Nanobody substitutions against a cytochrome b5 heme-binding domain-containing protein

Target, a cytochrome b5 heme-binding domain-containing protein from placental mammals: MLHMGRAVELILDQEEDQPIYMAVKGVVFDVTSGKEFYGRGAPYNALTGKDSTRGVAKMSLDPADLTHDTTGLTAEELESLDDVFTKVYKAKYPIVGYTARRILNEDGSPNLDFKPEDQPHFDIKDEF

Starting nanobody: QWQLVESGGGLVQAGGSLRLSCTASGFTISRLLLGWYRQTAGNEREWVAFINSGGSTIYADSVEGRFTISRDNAKNTVYLQMNSLKPEDTAVYYCAAHRFLGGVDDEDSYWGQGTPVTVSS

Structure prediction before any mutation:
Amino acid sequence: MLHMGRAVELILDQEEDQPIYMAVKGVVFDVTSGKEFYGRGAPYNALTGKDSTRGVAKMSLDPADLTHDTTGLTAEELESLDDVFTKVYKAKYPIVGYTARRILNEDGSPNLDFKPEDQPHFDIKDEF
Amino acid sequence: QWQLVESGGGLVQAGGSLRLSCTASGFTISRLLLGWYRQTAGNEREWVAFINSGGSTIYADSVEGRFTISRDNAKNTVYLQMNSLKPEDTAVYYCAAHRFLGGVDDEDSYWGQGTPVTVSS
């Protein structure tokens, strides 16, 4: 069985030449090609370096919404999240990994319910 | 078949106020993320303010406390109230309606044609 994922530590990108990462639904995307919007001083910069699932779902850059937590989201917000995840992130940015919360249980053991995302456009495999 | 049309720009003295309006036709703004942007000659267009469908707002640091974005879904219109204007606020102001927060393409957004604002010292 091929291992199709890896945990990626997210950090705030403060260097101009470093890749820009962000996570949505526990999937870490390389958004460097969108640095006009995600780079330092750009409008979506607050979403980077973390799992910003809630902010994407709510169309919010409020600091309280810059989190993975989807508790209390409406059905409309969850539908919007799925749309943007598919039509923006999976469609336009390569997956570089997954957050620890998505790939591991709290005790550090593998999450047996983990399922990798499919991106045929990029066709990047992590083979060992 | 769709339009976003800005109005309310013009010449104003420093310290003055202007209210920009942007009305959509051919589509409904009620579920969209609305924004104002501005562009000065020789520079890239910069964001000014966003307002989401629930009414939550964010502002660029340079305008926070002076500018207020608001929306009136019944009139299909977004507004920018600009107070305490400074010469550095001189720009062409554009409104936009975005289908997604993370969208970066013109295909995910409706853009207005712009309204010039000049703030004299």

The site combines target helices bearing Phe37, Tyr38, Val88, Lys87 and Lys92 with loops around Pro43 and Met59. The starting binder meets it mainly through its CDR2 and CDR3 loops. Numbering is sequential along each chain, and residues below are the binder's unless marked as the target's. All structures and outcomes are computed predictions, untested by experiment. Each trial is compared with the parent, the best design so far.

1. What do Asn52Ala and Ile58Val do in CDR2? Result: They are predicted to strengthen binding and are kept. Ala52 rests against target Ser60, which asparagine only grazed, and position 58 shifts from target Leu61 to Pro43. Ser53 gains hydrogen bonds to the target backbone at Lys58 and Met59, perhaps because smaller neighbours let CDR2 settle closer.

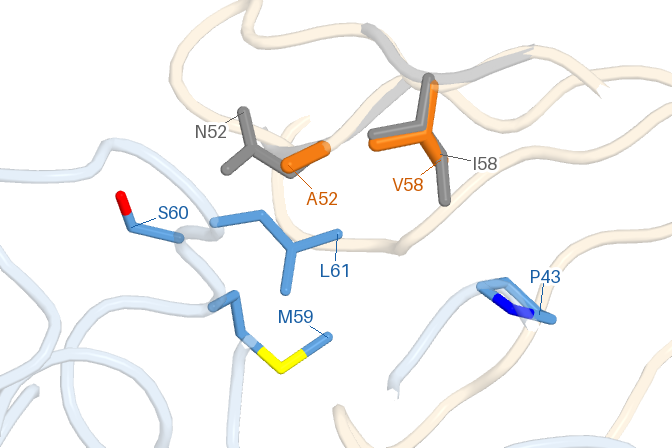
Asn52Ala and Ile58Val near target Pro43 and Ser60, with the old binder overlaid on the new pose (old side chains gray, new orange, target blue). Dashes in these pictures mark polar contacts in a single prediction; the text goes by what most predictions agree on, which may be fewer bonds.

2. What about Ser56Thr in CDR2 with Phe100Tyr in CDR3? Result: The modelled interaction gets stronger, making this the parent. Tyr100 keeps the ring's contacts with target Val84, Lys87 and Val88 and adds Asp83, which may suit its polar tip. Thr56 still meets target Leu61 and hydrogen-bonds to Asp62, though no longer to its backbone. Either substitution could be responsible.

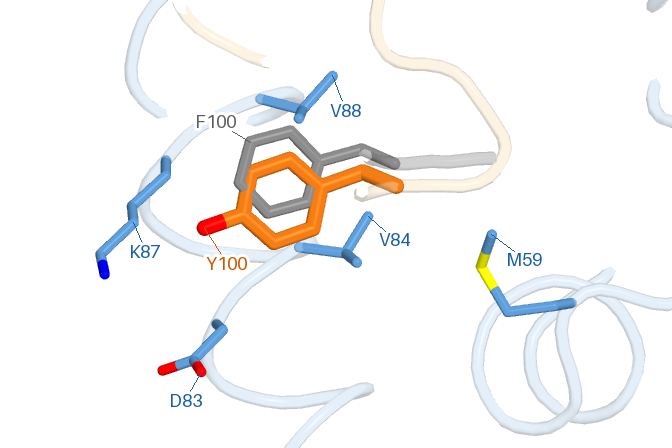
Phe100Tyr beside target Asp83, Val84, Lys87 and Val88.

3. How do Leu33Asn in CDR1 and Gly103Ser in CDR3 fare? Result: The pair is predicted to be harmful. Ser103 adds contact with target Val88 and a hydrogen bond to Lys92. However, polar Asn33 gives up leucine's packing against target Tyr44, and Ser53 loses some hydrogen bonding, which may outweigh those gains.

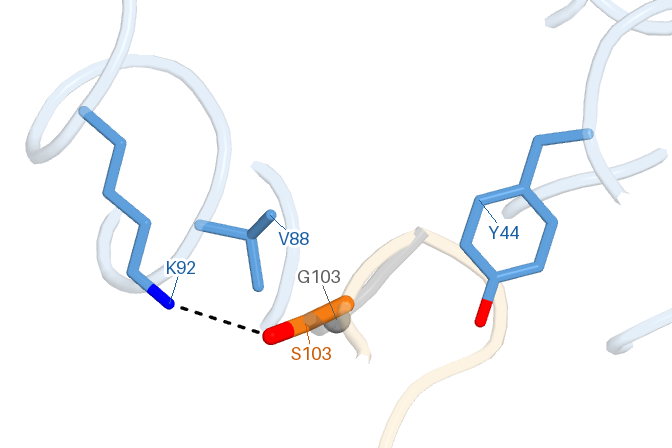
Gly103Ser among target Tyr44, Val88 and Lys92.

4. What follows from Arg31His in CDR1 and Gly102Tyr in CDR3? Result: This is a far poorer predicted binder. In the parent, Arg31 forms a salt bridge with target Glu76, and the Gly102 backbone hydrogen-bonds to target Tyr38. The variant cannot be placed reliably, so its contacts are unknown.

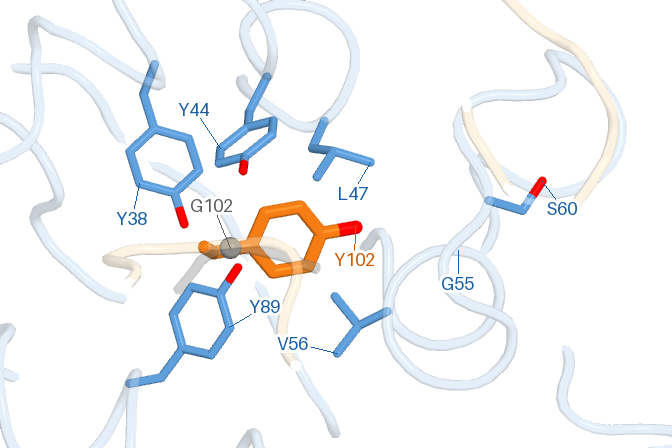
Gly102Tyr with target Tyr38, Tyr44 and Tyr89.

5. And Gly102Ser with Asp105Glu, both in CDR3? Result: They are predicted to weaken binding. Ser102 touches target Val88, while the backbone bond to target Tyr38 passes to Leu101. Glu105 keeps its charge but loses the salt bridge to target Lys92, suggesting that geometry matters alongside charge.

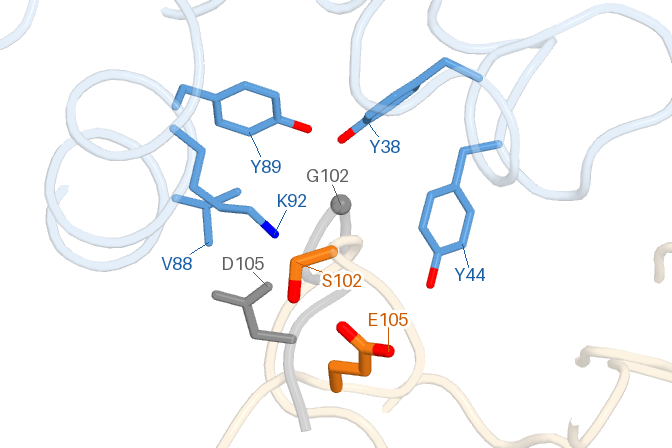
Gly102Ser and Asp105Glu near target Tyr38, Val88 and Lys92.

6. What happens with Ser53Tyr in CDR2 and Gly102Ile? Result: The modelled interaction gets much weaker. No dependable arrangement emerges. Both original residues are small and hydrogen-bond to the target, so crowding is plausible at either position.

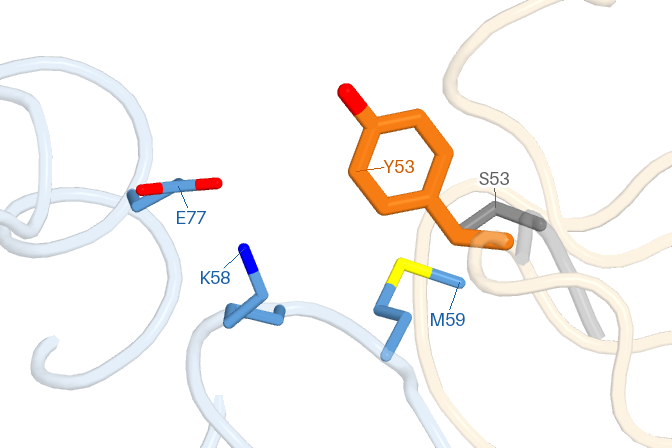
Ser53Tyr beside target Lys58 and Met59.

7. How does CDR3 take Leu101Glu and Gly102Leu? Result: Predicted binding weakens sharply. Charged Glu101 abandons leucine's hydrophobic patch (target Leu47, Val56, Met59 and Leu61) and pairs with target Lys92, which Asp105 releases. Leu102 finds other contacts but lacks the bond to target Tyr38. The rearrangement apparently cannot repay these losses.

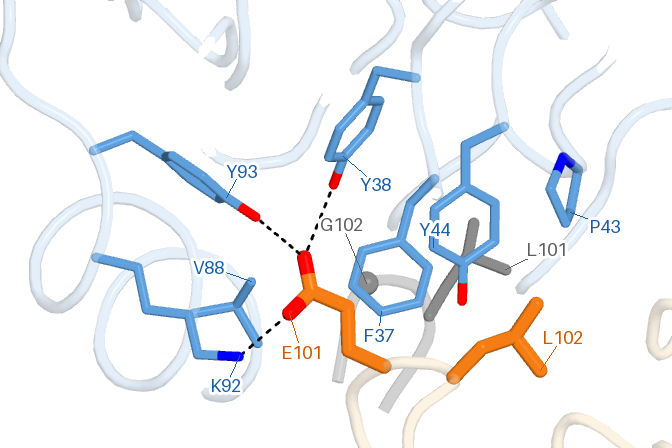
Leu101Glu and Gly102Leu near target Tyr38, Tyr44 and Lys92, with the old binder overlaid on the new pose.

8. What do Gly103Ser and Asp108Tyr do in CDR3? Result: They are predicted to be helpful and join the parent. Ser103 retains the backbone bond to target Tyr44 and adds contact with Val88. Position 108 trades a salt bridge with target Lys92 for packing against Lys87, whose long side chain can suit an aromatic ring. Framework Trp47 also gains target Phe37.

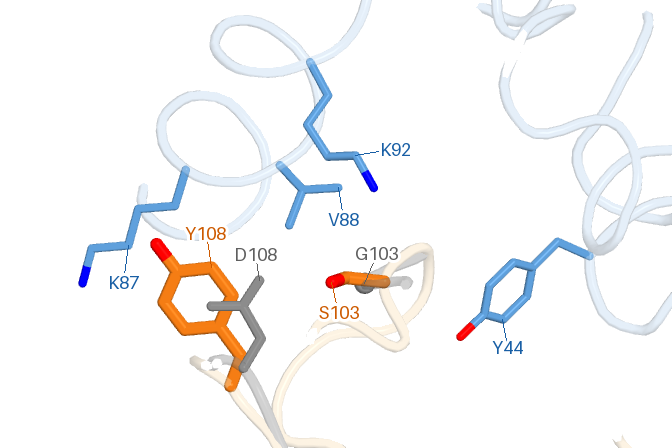
Gly103Ser and Asp108Tyr with target Tyr44, Lys87, Val88 and Lys92.

9. What about Arg99Met and Val104Met in CDR3? Result: The design is a poorer predicted binder. Met99 removes a positive charge near target Lys87, but Met104 loses valine's contact with target Tyr44, and Trp47 leaves target Phe37. The lost packing may outweigh any relief from repulsion.

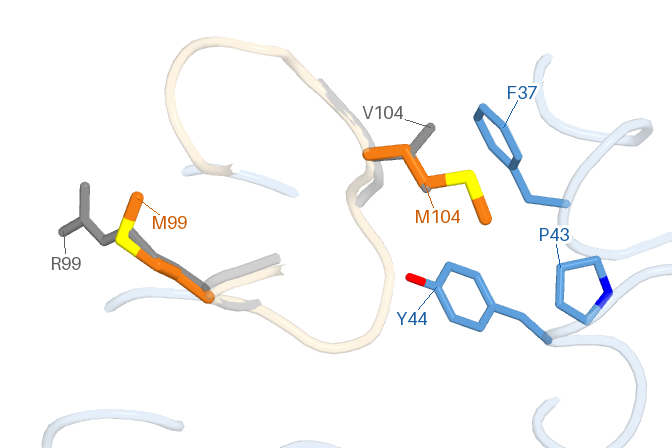
Val104Met and Arg99Met with target Phe37, Pro43 and Tyr44.

10. How do Leu32Tyr and Leu33Asn fare in CDR1? Result: They are predicted to be very harmful. Position 32 loses its faint contact with target Met59, and Asn33 again forfeits target Tyr44. This echoes trial 3 and suggests a hydrophobic preference at 33, though neither trial isolates it.

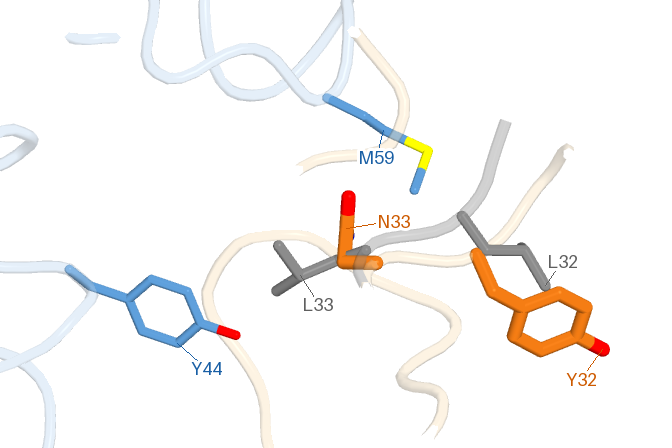
Leu33Asn and Leu32Tyr near target Tyr44 and Met59.

11. What comes of Val58Ile with Tyr108Arg? Result: The modelled interaction becomes far weaker. Ile58 still meets target Pro43, but Ser53 loses its backbone bond to target Met59. Arg108 replaces ring packing with a positive charge beside target Lys87, making repulsion a likely contributor.

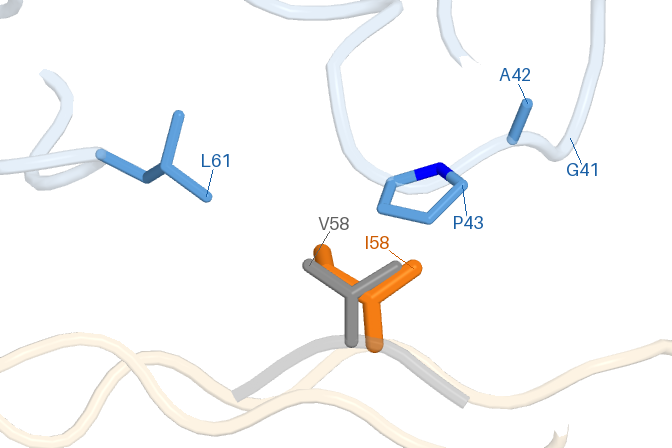
Val58Ile beside target Pro43 and Leu61.

12. And Ser103Ile with Tyr108Asp? Result: These are predicted to weaken binding greatly. Ile103 lies against target Val88 and Lys92 but loses the backbone bond to Tyr44, perhaps because branching distorts the loop. Asp108 gives up target Lys87 without recovering its earlier salt bridge.

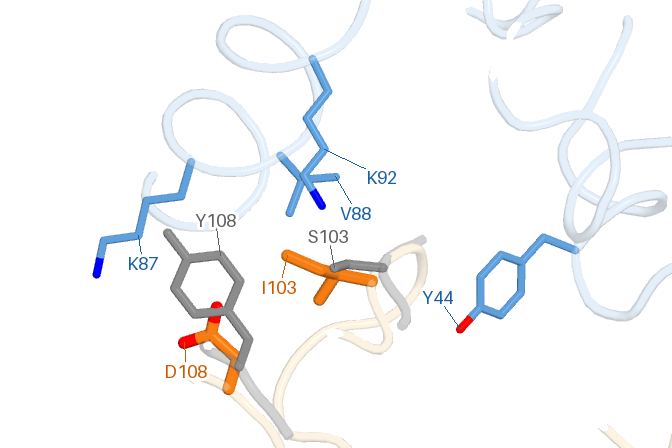
Ser103Ile and Tyr108Asp with target Tyr44, Lys87, Val88 and Lys92.

13. How does CDR3 respond to Tyr100Asn and Gly102Val? Result: A much poorer predicted binder emerges. Short, polar Asn100 only skims the target helix that tyrosine covered. Val102 touches target Val88, but positions 102 and 103 lose their backbone bonds to target Tyr38 and Tyr44.

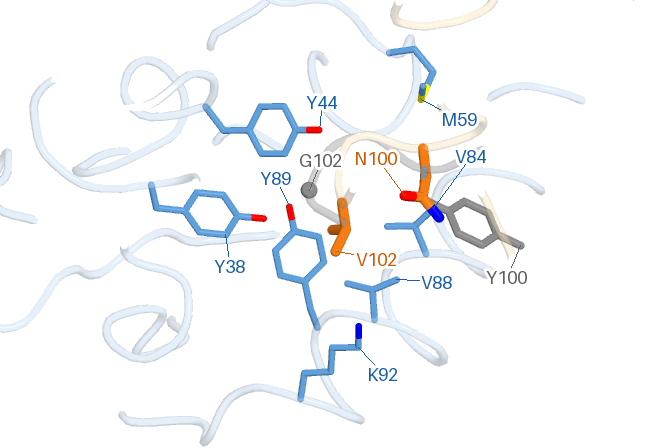
Tyr100Asn and Gly102Val near target Tyr38, Tyr44, Val84 and Val88.

14. What do Leu32Trp and Ser53Asp change? Result: They are predicted to be harmless but bring no gain, so the parent stays. Trp32, like leucine, only brushes target Met59. Asp53 loses the backbone bond to that residue, while Arg31 regains its salt bridge with target Glu76, possibly compensating.

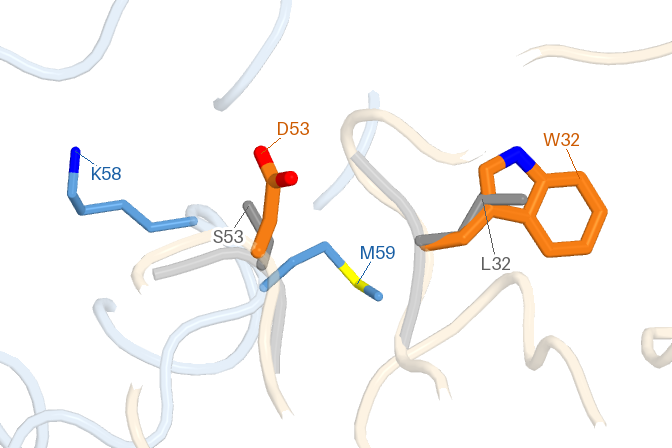
Ser53Asp and Leu32Trp beside target Lys58 and Met59.

15. What about Ala52Thr and Tyr108Phe? Result: Predicted binding is about the same, and the parent is retained. Thr52 preserves alanine's contact with target Leu61, and Phe108 stays against target Lys87, suggesting that the hydroxyl is dispensable. Contacts lost elsewhere carry no evident cost.

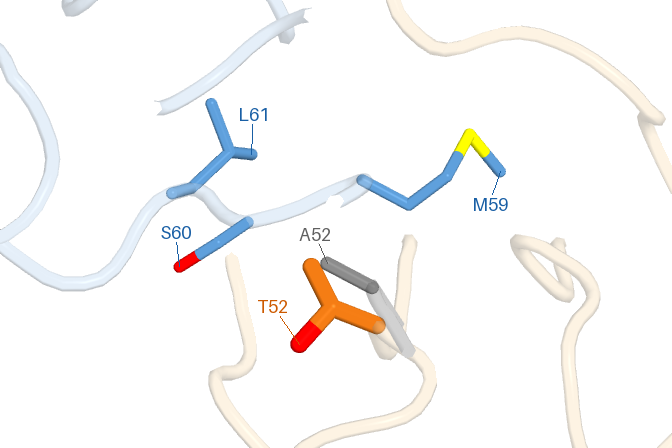
Ala52Thr near target Met59, Ser60 and Leu61.

16. How do Thr56Asn and Gly102Phe fare? Result: The pair is predicted to be severely harmful. The model is too uncertain to show what becomes of their respective contacts with target Leu61 and Tyr38. Bulk at 102 is again the likelier cause.

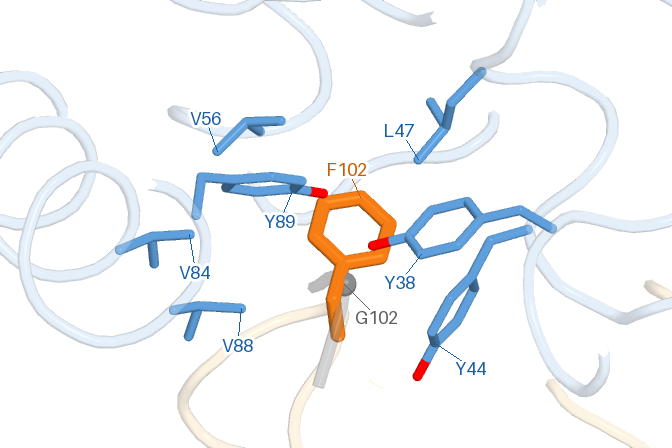
Gly102Phe among target Tyr38, Tyr44, Val88 and Tyr89.

17. What follows from Thr56Tyr and Tyr100Leu? Result: The modelled interaction is essentially unchanged, and the parent stands. Tyr56 keeps target Leu61 and adds Pro63. Leu100 loses target Asp83 but holds Val84, Lys87 and Val88, so hydrophobic bulk may matter more here than a ring.

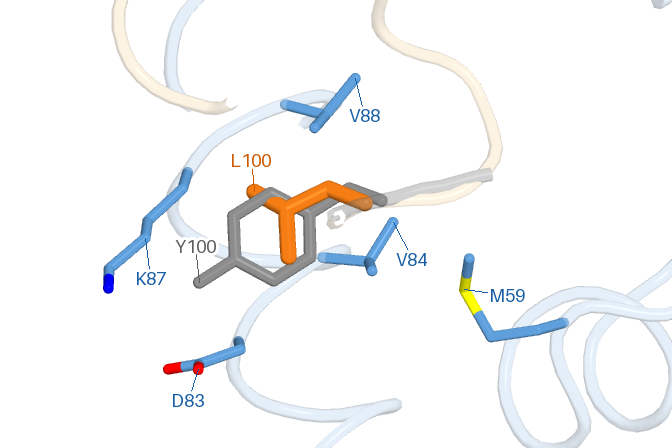
Tyr100Leu beside target Asp83, Val84, Lys87 and Val88.

The best design comes from trial 8 and carries Asn52Ala, Ser56Thr, Ile58Val, Phe100Tyr, Gly103Ser and Asp108Tyr. It is a far better predicted binder than the start, with a confidently modelled interface.

Final nanobody: QWQLVESGGGLVQAGGSLRLSCTASGFTISRLLLGWYRQTAGNEREWVAFIASGGTTVYADSVEGRFTISRDNAKNTVYLQMNSLKPEDTAVYYCAAHRYLGSVDDEYSYWGQGTPVTVSS

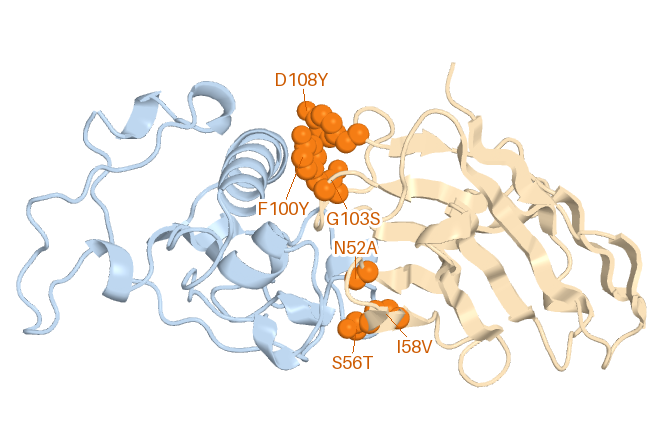
The final complex, with the target pale blue, the binder pale orange and side chains that differ from the start as orange spheres.

Because substitutions come in pairs, preferences at single positions are inferences. In CDR3, the predictions favor a large hydrophobic residue at 100 against target Val84 and Val88, and leucine at 101 in the patch around target Leu47 and Met59. They favor glycine at 102 and a small residue at 103, whose backbones bond to target Tyr38 and Tyr44. Val104 covers target Phe37 and Tyr44, Asp105 pairs with target Lys92, and an aromatic ring at 108 suits target Lys87.

Elsewhere, the favored design keeps Leu33, Trp47 and Phe50 on the target's Phe37, Pro43 and Tyr44 surface, with compact residues at 52 and 58. Positions 32, 53 and 56 appear to allow some variety. The predictions argue against any side chain at 102, especially a bulky one, asparagine at 33 or 100, a negative charge at 101, bulk at 103 and a positive charge at 108.